The target is an acyl-CoA thioester hydrolase from Sphingomonadales.

Target sequence: MARPAPWRLDADRFAHRTLFQTRYQDLDPNGHINNVAYAALFESARVRFNAAIALDRWRDLRFLVAKVELNYLAEGHFPADVEIATAVGPIGGRSWHLLSTMFQDGVALATCDTVLVASKAADGLPPAMRAALAAAQSPAGDQSRASVSGSGLPS

Starting binder: SNEKKTAEELYNEIKENLDNELKYAKSEEERKEMFEEYSSDILDVHFDDYYPDYPKEDRKKVKEIVREKGLEEGIKYWVKTAQ

Modelled complex:
Amino acid sequence: MARPAPWRLDADRFAHRTLFQTRYQDLDPNGHINNVAYAALFESARVRFNAAIALDRWRDLRFLVAKVELNYLAEGHFPADVEIATAVGPIGGRSWHLLSTMFQDGVALATCDTVLVASKAADGLPPAMRAALAAAQSPAGDQSRASVSGSGLPS
Amino acid sequence: SNEKKTAEELYNEIKENLDNELKYAKSEEERKEMFEEYSSDILDVHFDDYYPDYPKEDRKKVKEIVREKGLEEGIKYWVKTAQ
């Protein structure tokens, strides 16, 4: 299992964050937040992120979640809140990545890397949509994995 | 991850992604339409992630096998031919 790039574990590296209250019903028998709940919380964060960058303007292009990769890093607990930070990663012709990290009390609990496709965008992403995605893109760009050098600050 | 994967591992991963999208189908006919529409895009994402140099003509053949014989057979062809 590859470890996430260090910037993924630092909430201050993300411009978009959503706070979620944890729920007692999401605990496993050992009192930890179960994996299904992690996935559901990441999904909710993606929907809220799309609204925050006004991506819903292009929903007629039909957004397909083509790939989801979760990396579980630490156990989550109730009743502390969790915070999910999201940034846009690489942007392709009609695809883009959403890179999210879930935090609780300063501890990174999990990362979620999602690839989306505008399945009906036969001629590629509309320029305005591409611009909205680029404006929300991570300064690290395509560094979803660990790196020995983290000096890729944008200008 | 970008490590090499077996046909079984790729099948299980892609099937899970596809099933997560297909669960919203309201009928078997809608499910078939969604399968045909989404499988091509899901496969392209996974080709790019695991085997970005896999030739376009071979990708097309994988998609034809998926359409004709199902996802598992297409992925077996992919892994066999991609080395």

The structures are computed models, and the binding changes come from a computational model's judgment of those predicted interfaces; nothing here was measured.

## Variant 1: Ile42 and His46

This variant put tyrosine in place of Ile42 and valine in place of His46. Its predicted grip on the target was far looser than the starting design's, so the starting design remained the baseline.

Both residues sit on the binder's second helix. In the baseline, Ile42 nestled against the target's Leu64 and Ala66, while His46 lay against the target's Lys67. With the replacements, the model could not settle on a trustworthy placement, so no new contacts can be read. Tyrosine is bulkier and more polar than isoleucine, which may have suited the greasy Leu64 and Ala66 poorly, but the valine cannot be ruled out as the cause.

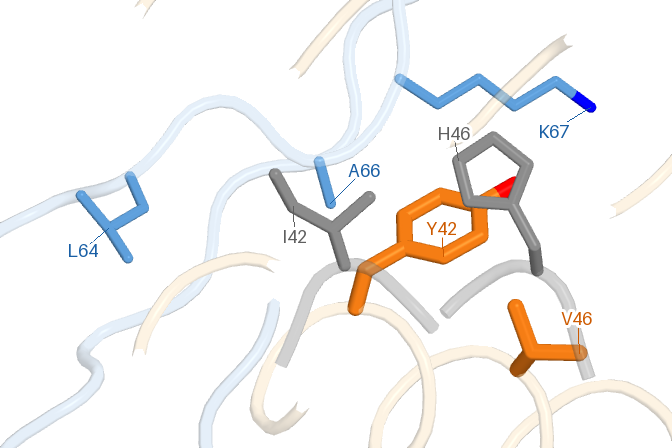
Tyrosine in place of Ile42 and valine in place of His46 (old side chains gray, new ones orange), near the target's Leu64, Ala66 and Lys67 (blue). Here and below, any dashes link polar atoms that lie close in one sampled model; the text counts only contacts that most of the models share.

## Variant 2: Glu37 and Ile42

Here aspartate took the place of Glu37 and leucine the place of Ile42. For binding to the target, the pair was predicted to be severely harmful, and the baseline stayed unchanged.

Glu37, on the second helix, had formed salt bridges with the target's Arg62 and Lys120. Ile42 again covered Leu64 and Ala66. Both replacements were conservative: aspartate keeps the negative charge and leucine stays greasy. The model nevertheless lost confidence in how the binder docked. The contacts do not explain why such mild changes cost so much, or which one mattered.

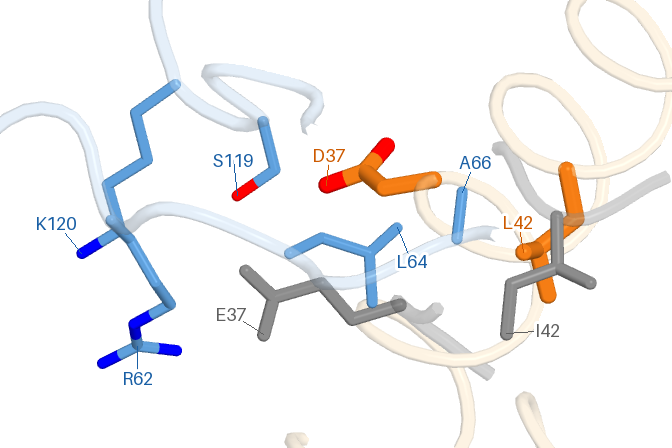
Aspartate in place of Glu37 and leucine in place of Ile42, with the target's Arg62, Leu64, Ala66, Ser119 and Lys120.

## Variant 3: Glu21 and His46

Alanine replaced Glu21, on the first helix, and tyrosine replaced His46. After these changes the binder was predicted to bind tighter, a plain gain, and the variant became the new baseline.

Glu21 had rested its charged side chain against the target's hydrophobic Leu64 and Val65. Alanine kept only a faint touch on Leu64. Tyr46 held the same place as histidine had, against the target's Lys67, and Glu37 picked up a contact with the target's Ser119. Removing a charge from a greasy patch may have helped, though the tyrosine could equally have contributed.

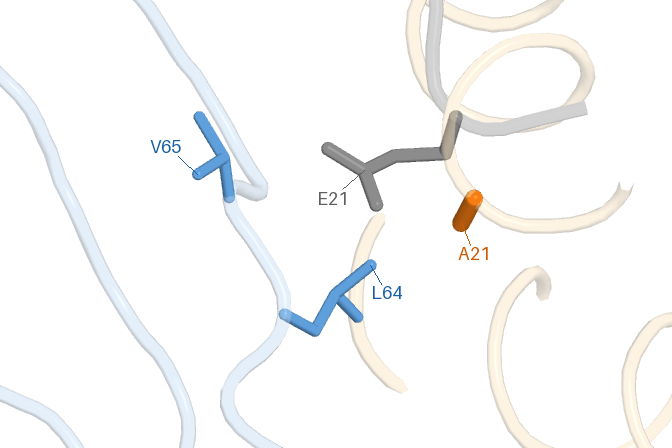
Alanine in place of Glu21, beside the target's Leu64 and Val65.

## Variant 4: Asn17 and Ile42

Valine went in place of Asn17 and tyrosine in place of Ile42. The expected effect on affinity was strongly detrimental, and the baseline was kept.

Asn17, on the first helix, had used its side chain to hydrogen-bond to the backbone of the target's Ala66. Valine cannot make that bond. Ile42 had covered Leu64 and Ala66, where tyrosine brings extra bulk and a polar hydroxyl. No reliable docking emerged. The tyrosine's poor match to a greasy surface is a possible reason, but this pairing does not separate it from the change at position 17.

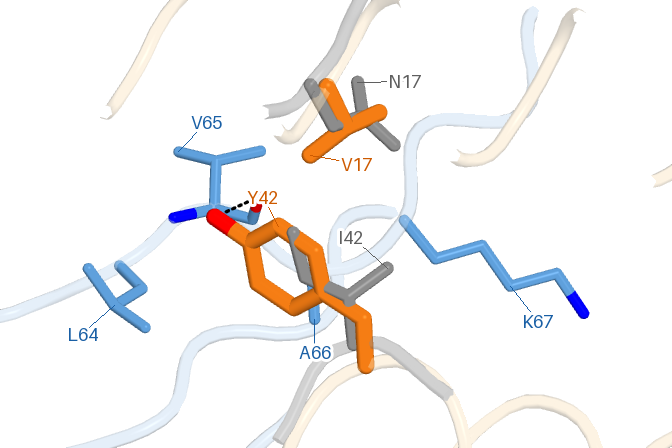
Valine in place of Asn17 and tyrosine in place of Ile42, near the target's Leu64, Val65, Ala66 and Lys67.

## Variant 5: Tyr38 and Asp41

Lysine replaced Tyr38 and isoleucine replaced Asp41, both on the second helix. The variant's grip on the target was predicted to be much looser than before, and the baseline carried on.

Tyr38 had lain against the target's Leu64 and Ser119. Asp41 had paired its negative charge with the target's Arg94 while also touching Val117. The replacements added a positive charge and removed a negative one, facing a target surface that already carries Arg62 and Arg94. That charge mismatch probably contributed to the loss of a dependable pose, although the two changes were not tested apart.

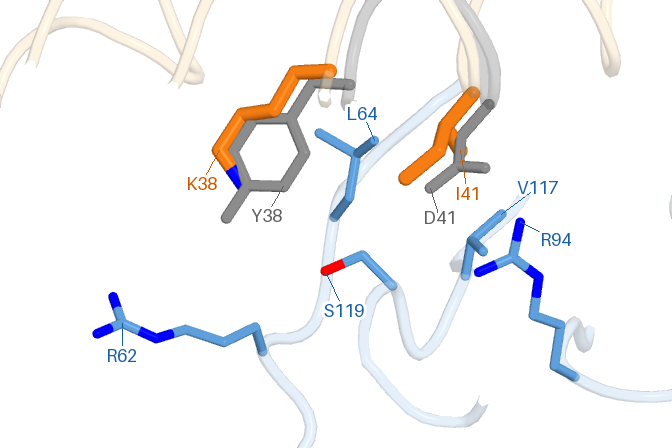
Lysine in place of Tyr38 and isoleucine in place of Asp41, with the target's Arg62, Leu64, Arg94, Val117 and Ser119.

## Variant 6: Ser1 and Tyr46

Aspartate took the place of Ser1, in the loop at the binder's start, and isoleucine the place of Tyr46. For target binding this was predicted to be very harmful, so the baseline did not change.

Ser1 had only brushed the target's Arg145, whereas Tyr46 had lain firmly against Lys67. The model found no placement it could trust. Isoleucine lacks an aromatic ring, and rings can interact favorably with a lysine's positive charge, so losing one is a plausible cause. The aspartate's share remains unknown.

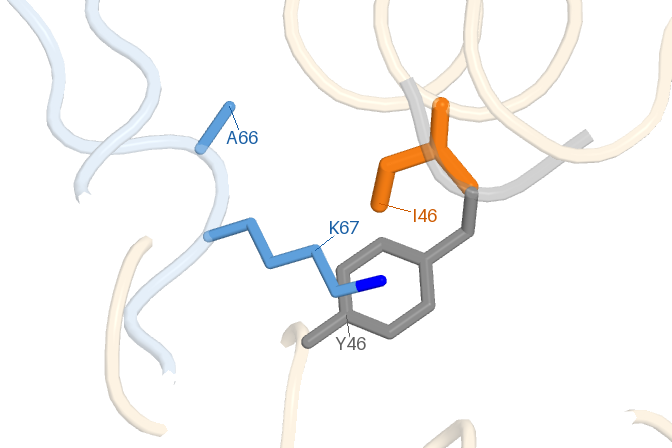
Isoleucine in place of Tyr46, near the target's Ala66 and Lys67.

## Variant 7: Asn17 and Met34

Lysine replaced Asn17 and isoleucine replaced Met34. After these replacements the binder was predicted to bind far more loosely, and the baseline stood.

Asn17 had hydrogen-bonded to the backbone of the target's Ala66. Met34, on the second helix, had only grazed the target's Arg62. The new docking was too uncertain to interpret. Lys17 would bring a positive charge close to the target's own Lys67, so repulsion may have played a part, but the isoleucine was not tested separately.

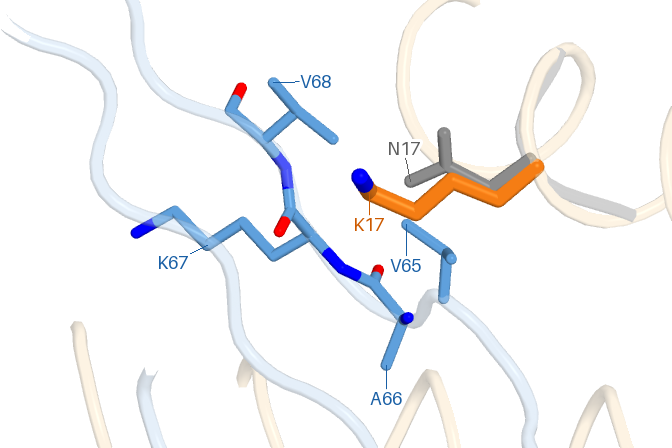
Lysine in place of Asn17, laid onto the earlier design's pose, near the target's Val65, Ala66, Lys67 and Val68.

## Variant 8: Tyr38 and Ile42

Phenylalanine went in place of Tyr38 and leucine in place of Ile42. The predicted effect on affinity was heavily detrimental, and the baseline was retained.

Tyr38 had touched the target's Leu64 and Ser119, and Ile42 had covered Leu64 and Ala66. Phenylalanine keeps tyrosine's ring but drops its hydroxyl, leaving nothing polar to offer Ser119. That may have hurt, yet leucine at position 42 is an equally open suspect, and the model gave no dependable contacts to decide between them.

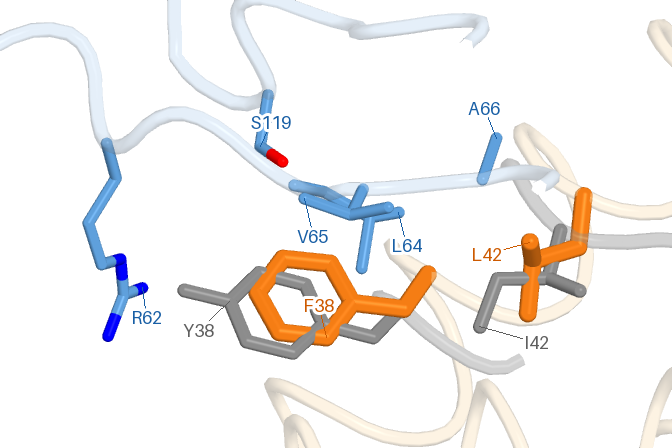
Phenylalanine in place of Tyr38 and leucine in place of Ile42, with the target's Arg62, Leu64, Val65, Ala66 and Ser119.

## Variant 9: Glu3 and Glu37

Arginine replaced Glu3, in the opening loop, and asparagine replaced Glu37. The variant's grip was predicted to be about as tight as before, so the baseline was not replaced.

Glu3 had barely met the target's Met1, and Arg3 found no lasting contact. Glu37 had held a salt bridge with the target's Lys120 and touched Ser119. Asparagine, which has no charge, kept neither contact. The binder shifted in its modelled pose, and Asp41 gained a contact with the target's Leu64, which may have offset the losses.

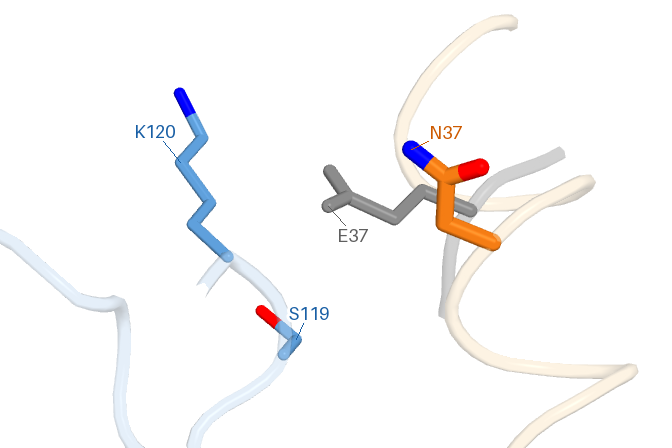
Asparagine in place of Glu37, near the target's Ser119 and Lys120.

## Variant 10: Asn2 and Ala21

Tyrosine took the place of Asn2, and valine the place of Ala21, the alanine introduced earlier. For binding, the combination was predicted to be badly harmful, and the baseline persisted.

Asn2 had no steady contact with the target, and Ala21 only skimmed Leu64. Valine is greasy enough for that surface but larger than alanine, so crowding is possible. The contacts do not establish this, and the bulky tyrosine in the loop may also have interfered.

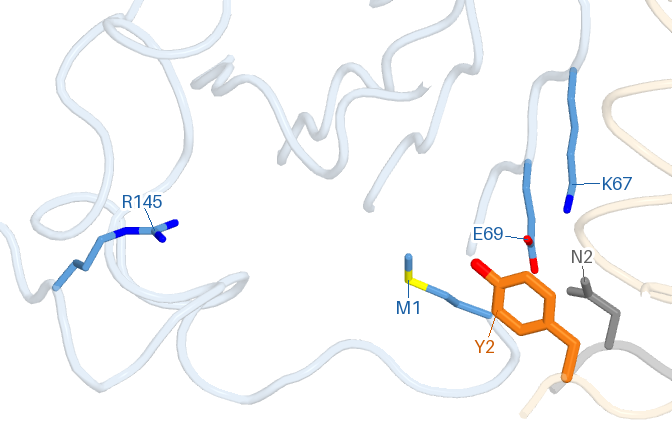
Tyrosine in place of Asn2, near the target's Met1, Lys67, Glu69 and Arg145.

## Variant 11: Tyr24 and Tyr38

Lysine replaced Tyr24, on the first helix, and glutamine replaced Tyr38. After this change the binder was predicted to bind far tighter, and the variant became the new baseline.

Tyr24 had made no steady contact, and Lys24 just reached the target's Phe63. Gln38 stayed against Leu64 and gained a hydrogen bond to Ser119. Elsewhere on the second helix, Glu33 formed a salt bridge with the target's Lys120, and Met34 settled against Arg62. Glutamine's uncharged, polar side chain plausibly suits Ser119, but the lysine's share was not isolated.

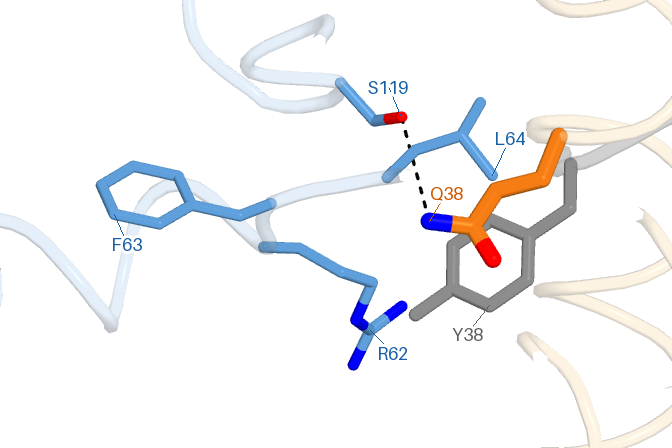
Glutamine in place of Tyr38, with the target's Arg62, Phe63, Leu64 and Ser119.

## Variant 12: Glu33 and Asp49

Glycine replaced both Glu33 and Asp49 on the second helix. The expected effect on affinity was sharply detrimental, and the baseline held.

Glu33 had formed a salt bridge with the target's Lys120, and Asp49 one with Lys67. Asp49's backbone had also hydrogen-bonded to the target's Ser149. Glycine has no side chain with which to form a salt bridge, so losing two charge pairs at once is a likely reason that no convincing pose remained. Their separate contributions cannot be told.

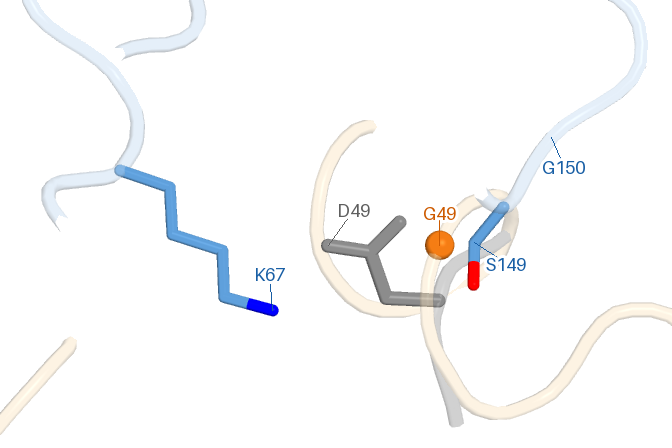
Glycine in place of Asp49, laid onto the earlier design's pose, near the target's Lys67, Ser149 and Gly150.

## Variant 13: Asn17 and Glu37

Tyrosine went in place of Asn17 and glutamine in place of Glu37. The variant's grip on the target was predicted to be far looser than before, and the baseline was left as it was.

Asn17 had bonded to Ala66's backbone, and Glu37 had formed salt bridges with the target's Arg62 and Lys120. Glutamine is neutral and cannot replace those bridges. Still, neutral asparagine at position 37 had been tolerated in an earlier baseline, so lost charge alone is an unsafe explanation. Tyrosine's much greater bulk at position 17 may have mattered too.

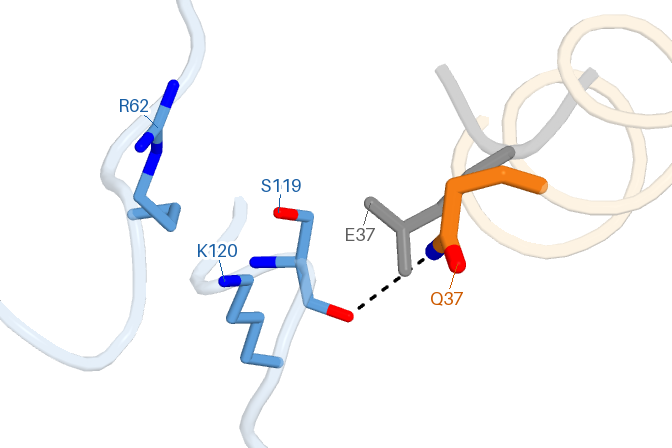
Glutamine in place of Glu37, with the target's Arg62, Ser119 and Lys120.

## Variant 14: Met34 and Lys56

Tryptophan took the place of Met34, and threonine the place of Lys56 on the third helix. For binding, the change was predicted to be plainly harmful, and the baseline was kept.

Trp34 still lay against the target's Arg62, as methionine had, and position 56 had no steady contact before or after. The losses came nearby: Glu30 gave up its salt bridge with Arg62, and Gln38 its hydrogen bond to Ser119. Tryptophan's greater bulk may have disturbed those neighbors.

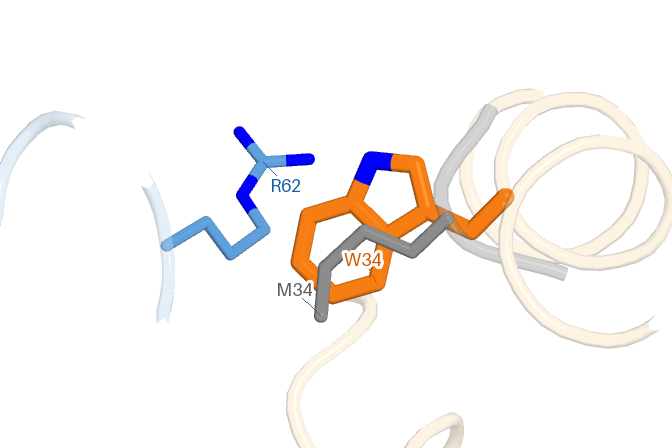
Tryptophan in place of Met34, beside the target's Arg62.

## Variant 15: Asn17 and Tyr50

Alanine replaced Asn17, and glutamate replaced Tyr50 on the second helix. After both changes the binder was predicted to bind tighter, a plain gain, and the variant became the new baseline.

Ala17 lost the hydrogen bond to Ala66's backbone and only lightly touched the target's Val65 and Ala66. Tyr50 had barely reached Lys67, whereas Glu50 formed a salt bridge with it. That opposite-charge pairing probably helped, although the alanine's effect was not isolated. One drawback appeared: the binder's Lys5 now sat near the target's Lys67, like charge beside like.

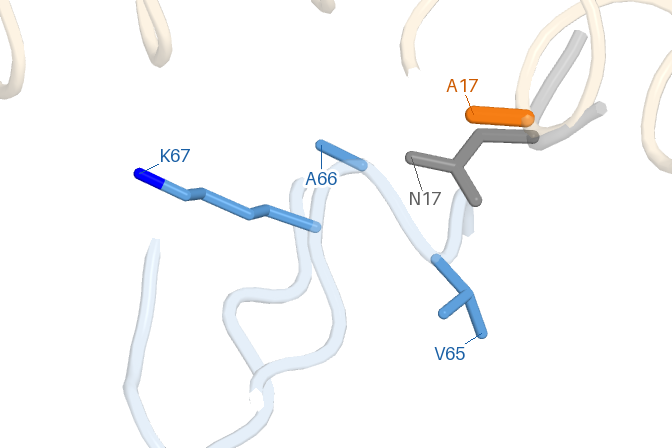
Alanine in place of Asn17, near the target's Val65, Ala66 and Lys67.

## Variant 16: Lys5 and Glu30

Methionine replaced Lys5, in the opening loop, and arginine replaced Glu30. The predicted effect on affinity was strongly detrimental, so the baseline stood.

Replacing Lys5 would remove its repulsion with the target's Lys67. Glu30, however, had formed a salt bridge with the target's Arg62, and arginine there would set positive against positive. This reversal is a plausible reason that the model lost a reliable pose, though the methionine was never tested alone.

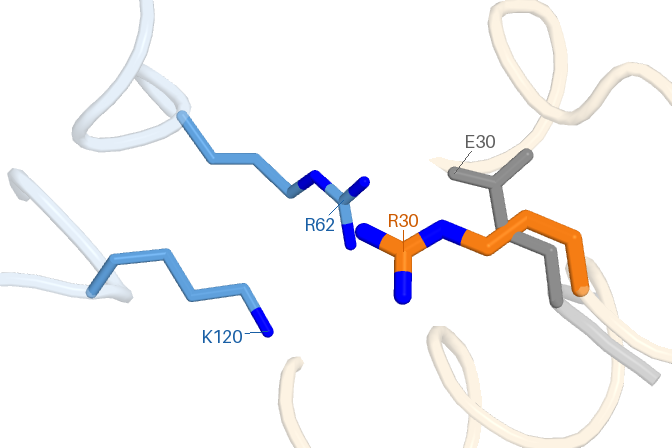
Arginine in place of Glu30, laid onto the earlier design's pose, near the target's Arg62 and Lys120.

## The best design and what this target wants

The best design was variant 15, predicted to bind far tighter than the starting binder.

Final binder: SNEKKTAEELYNEIKEALDNALKKAKSEEERKEMFEEQSSDILDVYFDDEYPDYPKEDRKKVKEIVREKGLEEGIKYWVKTAQ

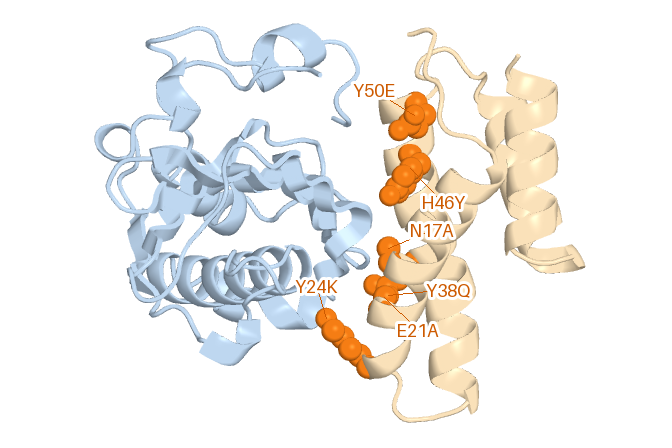
The whole final complex, with the target pale blue, the binder pale orange, and the side chains that differ from the start shown as orange spheres.

The predictions favor a second helix rich in acids, facing the target's positive residues. In the final model, Glu30 and Glu37 pair with Arg62, Glu33 and Glu37 with Lys120, Asp41 with Arg94, and Asp49 and Glu50 with Lys67. Replacing these acids with neutral or positive residues usually accompanied large predicted losses, always alongside another change. Position 37 is less clear, since asparagine there was tolerated once.

Between the charges, Ile42 covers Leu64 and Ala66. Every variant with tyrosine or leucine there fared far worse, so keeping isoleucine looks prudent, though it was never tested alone. Val45, which was never varied, adds greasy contact with Ala66 and Val115. At position 46, facing Lys67, the predictions favor an aromatic residue over valine or isoleucine.

Position 38 seems to want an uncharged polar side chain that can bond with Ser119: glutamine accompanied a large gain, lysine and phenylalanine large losses. Met34 appears better left alone than changed to isoleucine or tryptophan. On the first helix, small alanines at positions 17 and 21 appeared in improved designs, while larger replacements there accompanied large losses. What to avoid, then, is added positive charge near the target's arginines and lysines, and extra bulk where the first helix meets the target.